Engineer: How does a small helical binder grip a surface where aromatic rings lie among charged side chains? The target is a RiboL-PSP-HEPN domain-containing protein from Gammaproteobacteria.

Target: MNSSRYHWQEELEKAKAQGDEAKIKHFSYLLLTYTDEYFENLDKFYTLLPSNGDLTLLVLKGHLLIEQQIRSYVHNHFPNQKALKEVFKDTHSLINAGKAYADPDCTETLALWDCFIKLNSIRNFLAHRLDHTGLQHKIDDFLKVSDRFTSFGPDSDSAYDRMHNAINAIYQKALYLSTVQEKKYREFEEQRT

Starting minibinder: MTAEEKFFELYDRAEELLDDGVDDDNIEEIKYLLAQMHDIYFFNPGDKIITSAFRSVVARYMS

Predicted complex (target, then binder):
């Protein structure tokens, strides 16, 4: 069910009813440029991401969902994707492969890949240690970099809510890369050849 | 270059083409410029200057 797409459609209809031309054009453009795959995966993400206050579960599941999109992004750049099956076995290698493809002069892209690296570090910390001394420092490092990807103002004091918001924001960036950005540029390049 | 510098280089070119009017000769370049600006907009959601300008150029394109 594409409830995230439906939300943008509702905003468009509200804008039409209000005669708000700027909002009509804004939501029309978003609905024109985003893909069914983007909305389907975003709806699954909202269903699967924990909302129960368990920080460890949030990080473990959020990391898995983000890794899935990073893997899709990386594999999309290779015409023989099946040959990659055993190449990127761990998340660190996968993230570095995606980062190697990224524009090295684009600060926001590099910051995104740094977020993925830092989130992977937090996941490894939680998954492999019984003593979580130092966890807050890793969270602070991650949030420092990830803050640039939120359009959301300050609203929560809890580490859980800040992590949840940050994971949501960078998941949407990973999903955009894997399902929207690649498709736009592929279509353009096909027209030029 | 900064995100804003890259964005406004694209923005200025897109505005020039839009000032001439969208036609068969320029529509693909306008779409390509918009695609690149969209990426910068999307990856910088806290930048109000980029956000306002992107919405403005989109509004012109969609008119």
């Amino acid at each position: 069910m594409n409830s995230s797409r439906y939300h943008w459609q509702e905003e468009l209809e509200k804008a039409k009813a209000q005669g708000d031309e700027a909002k009509i054009k804004h939501f029309s453009y978003l609905l024109l440029t985003y893909t069914d795959e983007y909305f389907e995966n975003l709806d699954k993400f909202y269903t699967l991401l924990p909302s129960n206050g368990d920080l460890t579960l949030l990080v473990l599941k959020g990391h898995l969902l983000i890794e899935q999109q990073i893997r899709s992004y990386v594999h999309n750049h290779f015409p023989n994707q099946k040959a990659l099956k055993e190449v990127f076995k761990d998340t660190h290698s996968l993230i570095n492969a995606g980062k190697a493809y990224a524009d090295p002069d684009c600060t926001e892209t590099l910051a995104l890949w740094d977020c993925f690296i830092k989130l992977n570090s937090i996941r490894n910390f939680l998954a492999h240690r019984l003593d979580h001394t130092g966890l807050q420092h890793k969270i602070d490092d991650f949030l420092k970099v990830s803050d640039r990807f939120t359009s959301f103002g300050p609203d929560s004091d809890s580490a859980y809510d800040r992590m949840h918001n940050a994971i949501n924001a960078i998941y949407q960036k990973a999903l955009y890369l894997s399902t929207v950005q690649e498709k736009k540029y592929r279509e353009f390049e096909e027209q030029r050849t | 270059m900064t995100a804003e510098e890259k964005f406004f280089e694209l923005y200025d070119r897109a505005e020039e083409l839009l000032d001439d009017g969208v036609d068969d000769d320029n529509i693909e370049e306008i779409k390509y410029l918009l695609a690149q600006m969209h990426d910068i907009y999307f990856f910088n959601p806290g930048d109000k200057i980029i956000t306002s300008a992107f919405r403005s150029v989109v509004a012109r394109y969609m008119s």

Analyst: It must cover the rings without stranding polar groups. All structures and outcomes here are computed, so they may be mistaken. Each trial alters the parent, the best design so far. Replaced residues are always the binder's, and the partners they touch are the target's.

Engineer: Valine 58, in helix 3, rests on Tyr29. What does valine 58 to isoleucine do?

Analyst: The predicted effect is neutral, and the parent stays. The variant has no reliable pose to interpret.

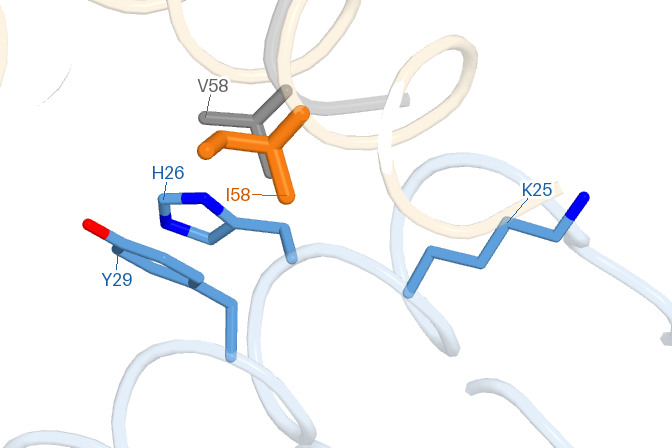
Valine 58 to isoleucine near Lys25, His26 and Tyr29, with old side chains gray, new ones orange and target residues blue. Each close-up shows one of several predicted models, with close polar atoms joined by dashes; the discussion ignores those that don't recur across predictions.

Engineer: Next come glutamate 15 to methionine and alanine 35 to phenylalanine. Glu15 has no steady partner; Ala35, in helix 2, touches Lys184 and hydrogen-bonds to it through the backbone.

Analyst: This ranks far higher and becomes the parent. Phe35 nestles among Thr33, Val180, Gln181, Lys184, Tyr185 and Phe188, while Met15 finds no partner. The ring probably fills space alanine left empty, though neither replacement is isolated.

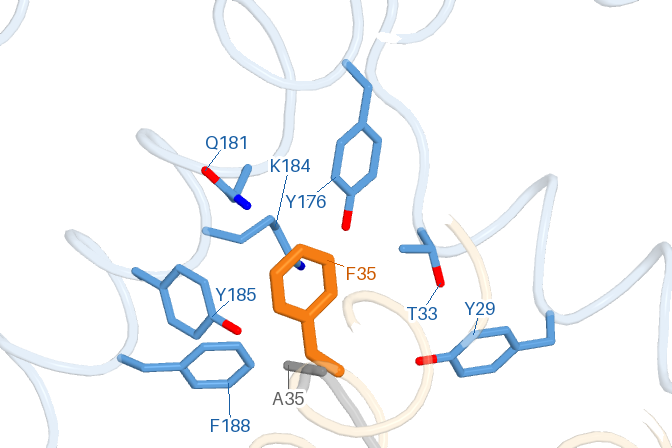
Alanine 35 to phenylalanine among Thr33, Lys184, Tyr185 and Phe188.

Engineer: What about tyrosine 32 to lysine with glutamine 36 to aspartate? Both original residues touch Tyr185, and Tyr32 also meets Phe188.

Analyst: The pair underperforms badly in silico, with no trustworthy pose. Charged groups may cover these rings poorly when one loses an aromatic face and the other loses length.

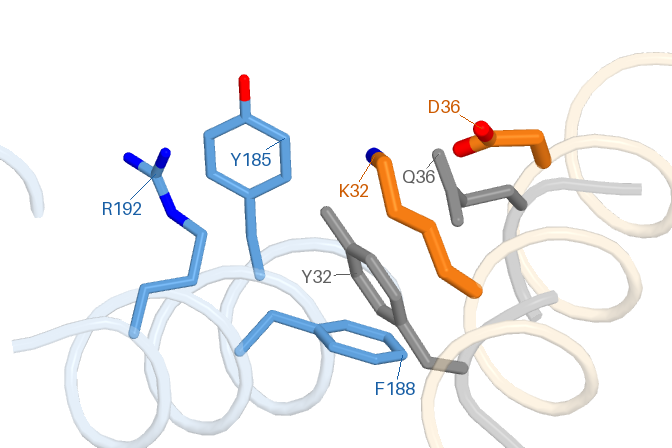
Tyrosine 32 to lysine and glutamine 36 to aspartate near Tyr185 and Phe188.

Engineer: Asp39 hydrogen-bonds to Tyr176, Gln181 and Tyr185; Phe42 lies against Lys173 and Tyr176. How do aspartate 39 to serine and phenylalanine 42 to valine fare?

Analyst: The predicted effect is strongly negative, and placement is uncertain. Serine probably cannot span that polar network, and valine offers less surface.

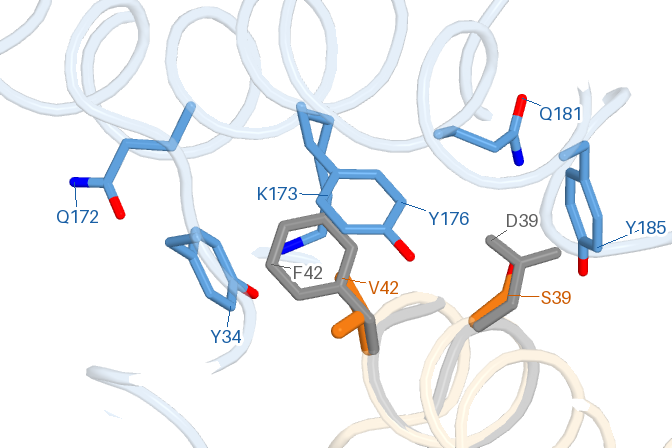
Aspartate 39 to serine and phenylalanine 42 to valine, overlaid on the parent's pose near Lys173, Tyr176 and Gln181.

Engineer: And tyrosine 32 to phenylalanine with phenylalanine 42 to aspartate, where the old rings meet Tyr185 and Phe188, and Lys173 and Tyr176, respectively?

Analyst: They rank far lower, without a dependable pose. Trading a ring for a carboxylate seems harsher, but the missing hydroxyl could matter too.

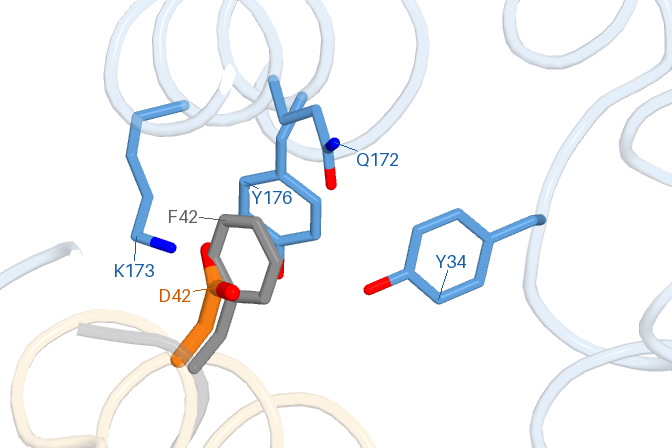
Phenylalanine 42 to aspartate, overlaid on the parent's pose near Lys173 and Tyr176.

Engineer: Consider leucine 34 to valine and aspartate 39 to leucine. Leu34 touches Tyr29, and Asp39 holds its polar network.

Analyst: This ranks much lower, and no convincing pose emerges. Leucine's side chain cannot hydrogen-bond, and valine may fall short of Tyr29; either could be responsible.

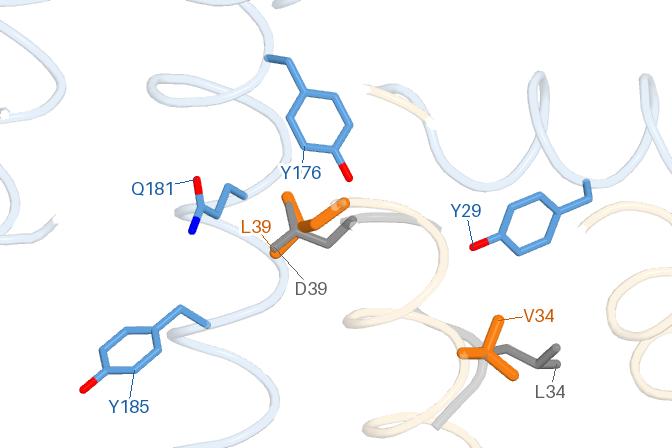
Aspartate 39 to leucine and leucine 34 to valine near Tyr29, Tyr176 and Gln181.

Engineer: What of glutamine 36 to asparagine alone, at the Tyr185 contact?

Analyst: The predicted effect is sharply negative, leaving the pose unresolved. The amide remains but sits on a chain one carbon shorter, suggesting that reach matters.

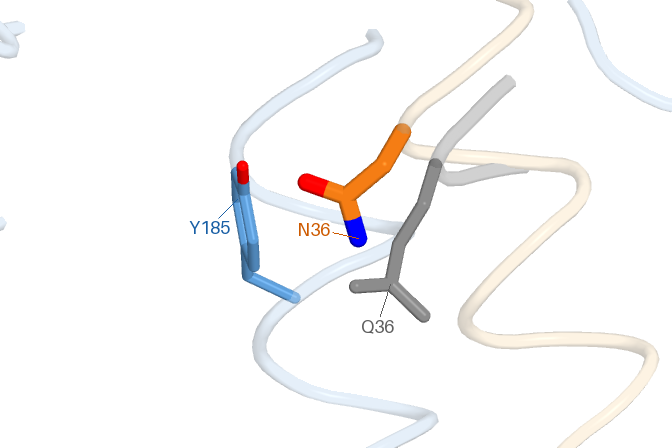
Glutamine 36 to asparagine beside Tyr185.

Engineer: Arg55, in helix 3, only grazes His26. What follows from arginine 55 to tyrosine?

Analyst: It outperforms the parent in silico and takes its place. Tyr55 lies against Ala22, Lys23 and His26, and the binder's Pro45 gains contact with Phe149. A flat ring likely covers this patch better than a flexible cation.

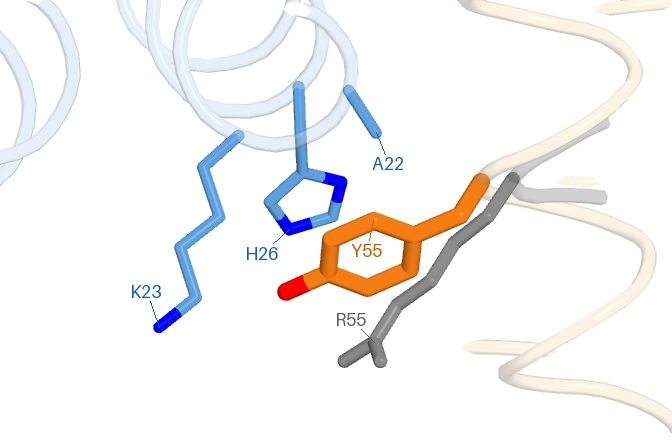
Arginine 55 to tyrosine beside Ala22, Lys23 and His26.

Engineer: Now asparagine 44 to tyrosine and valine 58 to alanine. Asn44, in a loop, brushes Glu108 and Arg148; Val58 sits on Lys25 and Tyr29.

Analyst: The variant ranks far lower. Tyr44 reaches Cys106 and Glu108, but Ala58 loses Tyr29, and the binder's Tyr41 loses its hydrogen bond to His26. Either reduced packing or a crowded loop could explain it.

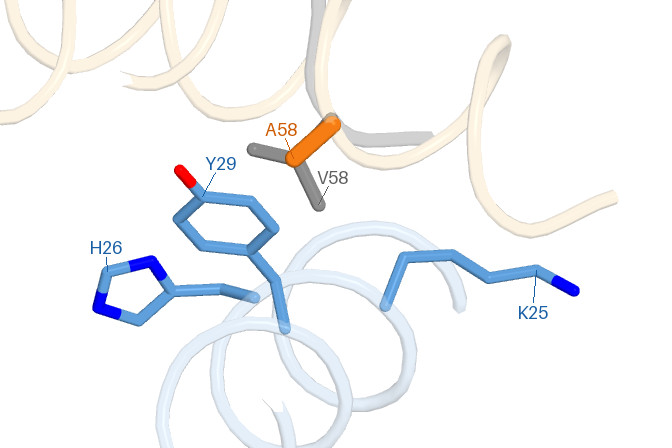
Valine 58 to alanine near Lys25, His26 and Tyr29.

Engineer: How about tyrosine 55 to arginine with valine 58 to isoleucine? Tyr55 covers Ala22, Lys23 and His26, and Val58 covers Lys25 and Tyr29.

Analyst: Together they underperform heavily in silico. Arg55 keeps only His26. Ile58 retains both partners, though the binder's Leu34 leaves Tyr29. Losing the ring probably hurts, and isoleucine may add to the cost.

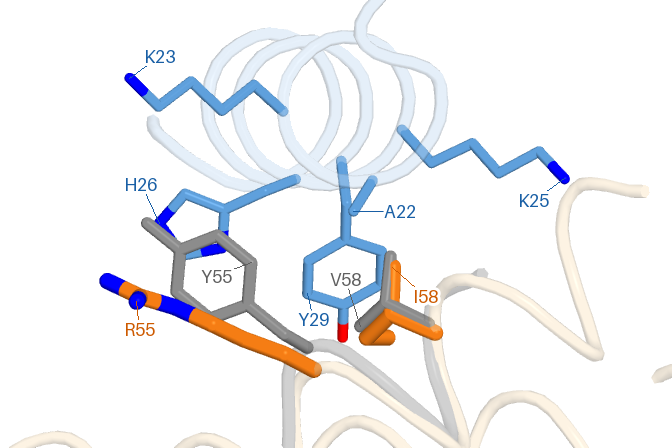
Valine 58 to isoleucine and tyrosine 55 to arginine near Ala22, His26 and Tyr29.

Engineer: Ala3, in helix 1, scarcely meets Glu108. What does alanine 3 to proline bring?

Analyst: The predicted effect is negative. Pro3 has no steady partner, and the binder's Tyr41, Phe43 and Pro45 each lose a contact. Proline may shift the helix start, but the contacts establish no cause.

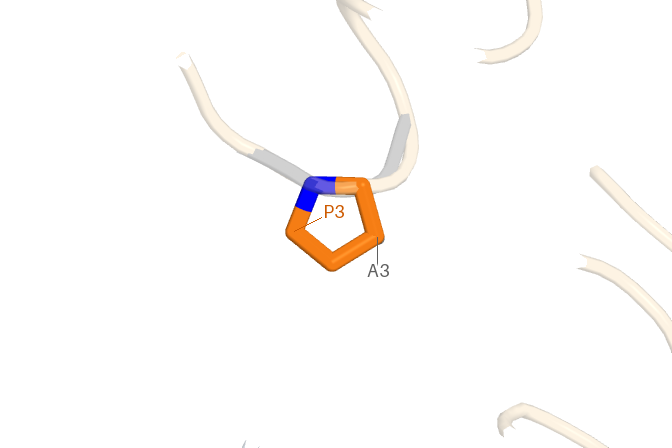
Alanine 3 to proline, with the old binder overlaid on the new pose and no target residue close enough to draw.

Engineer: Take alanine 3 to glycine, lysine 31 to serine, tyrosine 32 to valine and glutamine 36 to histidine. Ala3 skims Glu108; the others cover Tyr185 and Phe188 between them.

Analyst: That set ranks far lower and yields no credible pose. Smaller residues at 31 and 32 plausibly uncover the target's rings, although blame cannot be apportioned.

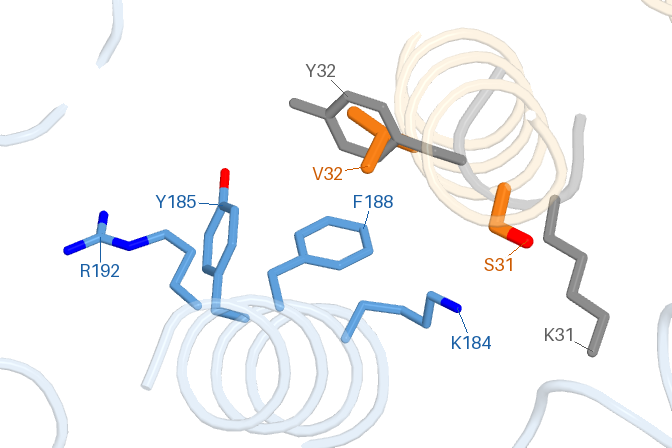
Tyrosine 32 to valine and lysine 31 to serine near Tyr185 and Phe188.

Engineer: Another trial combines tyrosine 41 to valine, phenylalanine 43 to leucine, tyrosine 55 to methionine and serine 63 to phenylalanine. Tyr41 hydrogen-bonds to His26, and Phe43 touches Glu108, Leu112, Phe149, Lys173, Tyr176 and Leu177. Tyr55 covers its patch, while Ser63 grazes Lys25.

Analyst: The predicted effect is large and negative. Met55 keeps the same partners and Phe63 meets Lys25, but Val41 disengages and Leu43 retains only Lys173. The lost rings at 41 and 43 are the likeliest causes.

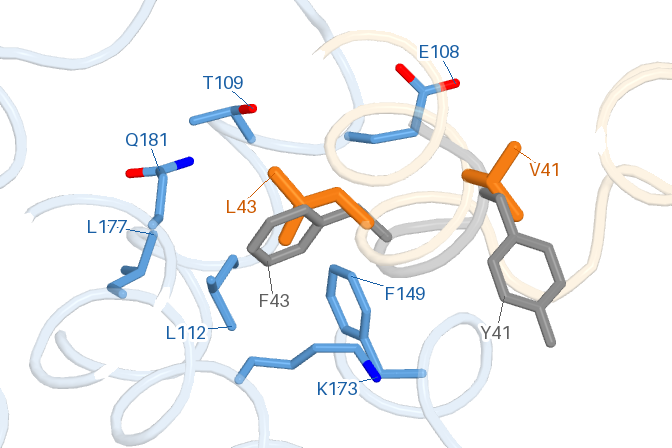
Phenylalanine 43 to leucine and tyrosine 41 to valine, with Leu112, Phe149, Lys173 and Leu177.

Engineer: And tyrosine 55 to tryptophan by itself, on the Ala22, Lys23 and His26 patch?

Analyst: It ranks lower. Trp55 keeps His26 and reaches Leu30 but abandons Ala22 and Lys23, and the binder's Tyr41 loses its hydrogen bond. The larger ring apparently fits less well.

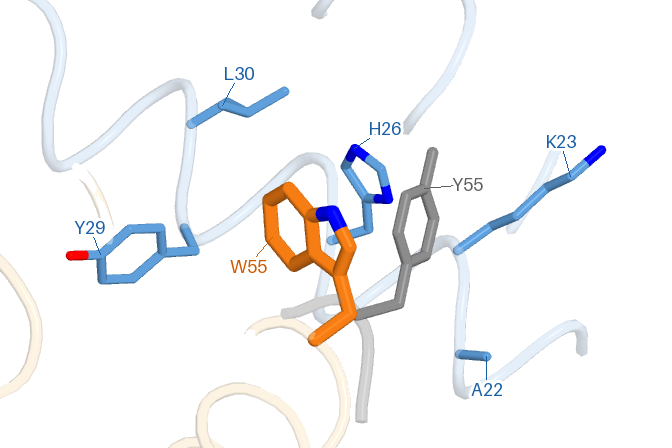
Tyrosine 55 to tryptophan near Ala22, Lys23, His26 and Leu30.

Engineer: What about phenylalanine 42 to valine, phenylalanine 54 to leucine, alanine 59 to tryptophan and methionine 62 to asparagine? Phe42 touches Gln172, Lys173 and Tyr176; Phe54, His26 and Tyr29; Met62, Lys25 and Ser28. Ala59 brushes Lys25.

Analyst: This underperforms by a wide margin in silico. Trp59 gains Glu21 and Ala22, and Val42 and Asn62 make backbone hydrogen bonds, but Leu54 loses its partners. The binder's His38 and Tyr41 also lose hydrogen bonds. The additions seemingly cannot repay those losses.

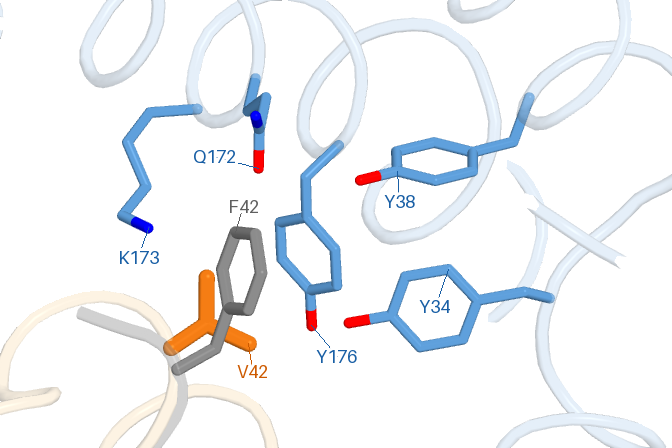
Phenylalanine 42 to valine near Gln172, Lys173 and Tyr176.

Engineer: Then come lysine 6 to arginine, glutamate 28 to isoleucine, glutamine 36 to lysine and alanine 53 to glycine. Lys6 skims Asp103, Asp105 and Cys106, and Glu28 skims Phe188 and Gln191. Gln36 rests on Tyr185; Ala53 has no steady partner.

Analyst: The predicted effect is positive, making this the parent. Arg6 forms a salt bridge with Glu108, Ile28 settles against Gln191, and Lys36 keeps Tyr185, consistent with length mattering there. Gly53 stays unengaged. The new contacts may help, but none is tested separately.

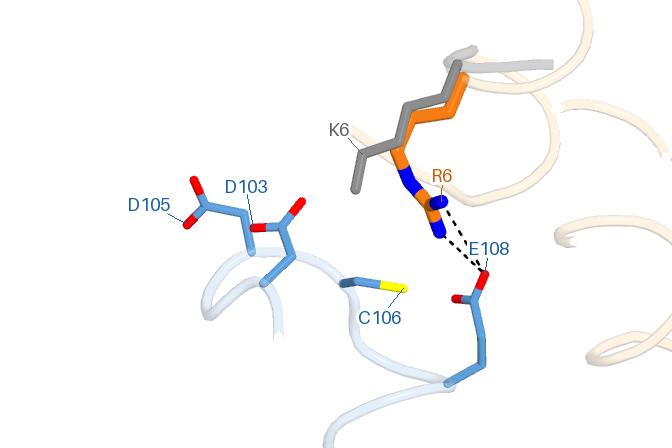
Lysine 6 to arginine near Asp103, Asp105, Cys106 and Glu108.

Engineer: Which design is best overall?

Analyst: That last one, which ranks far higher than the start and has a confidently predicted interface.

Final sequence: MTAEERFFELYDRAMELLDDGVDDDNIIEIKYLLFKMHDIYFFNPGDKIITSGFYSVVARYMS

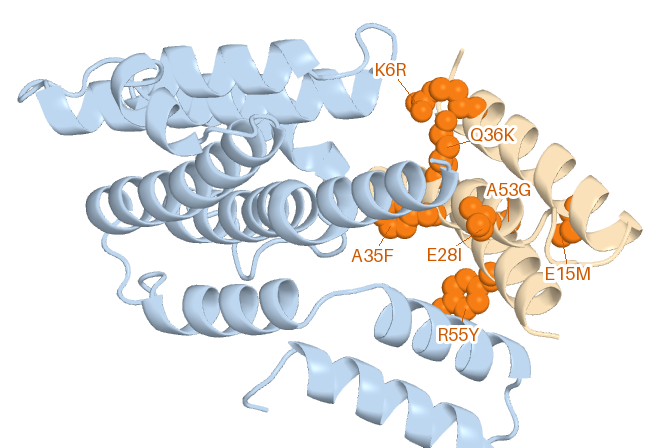
The final complex, with the target pale blue, the binder pale orange and side chains that differ from the start as orange spheres.

Engineer: So what does this target want?

Analyst: The predictions favor a binder whose helix 2 presents rings around a polar center. Tyr32 and Phe35 cover the target's Tyr185 and Phe188, while Phe42 and Phe43 meet its Lys173 and Tyr176. Between them, the binder's His38 and Asp39 supply hydrogen bonds, and its Tyr41 bonds to the target's His26. Position 36 appears to need a long side chain, such as glutamine or lysine.

On helix 3, they favor tyrosine at 55 over arginine or tryptophan, with Phe54 and Val58 against the target's Tyr29. Arginine at 6 may add a useful peripheral salt bridge.

They argue against shortening residue 36, putting proline at 3, removing the carboxylate at 39 or swapping interface rings for small side chains, although the last two warnings rest on combined replacements.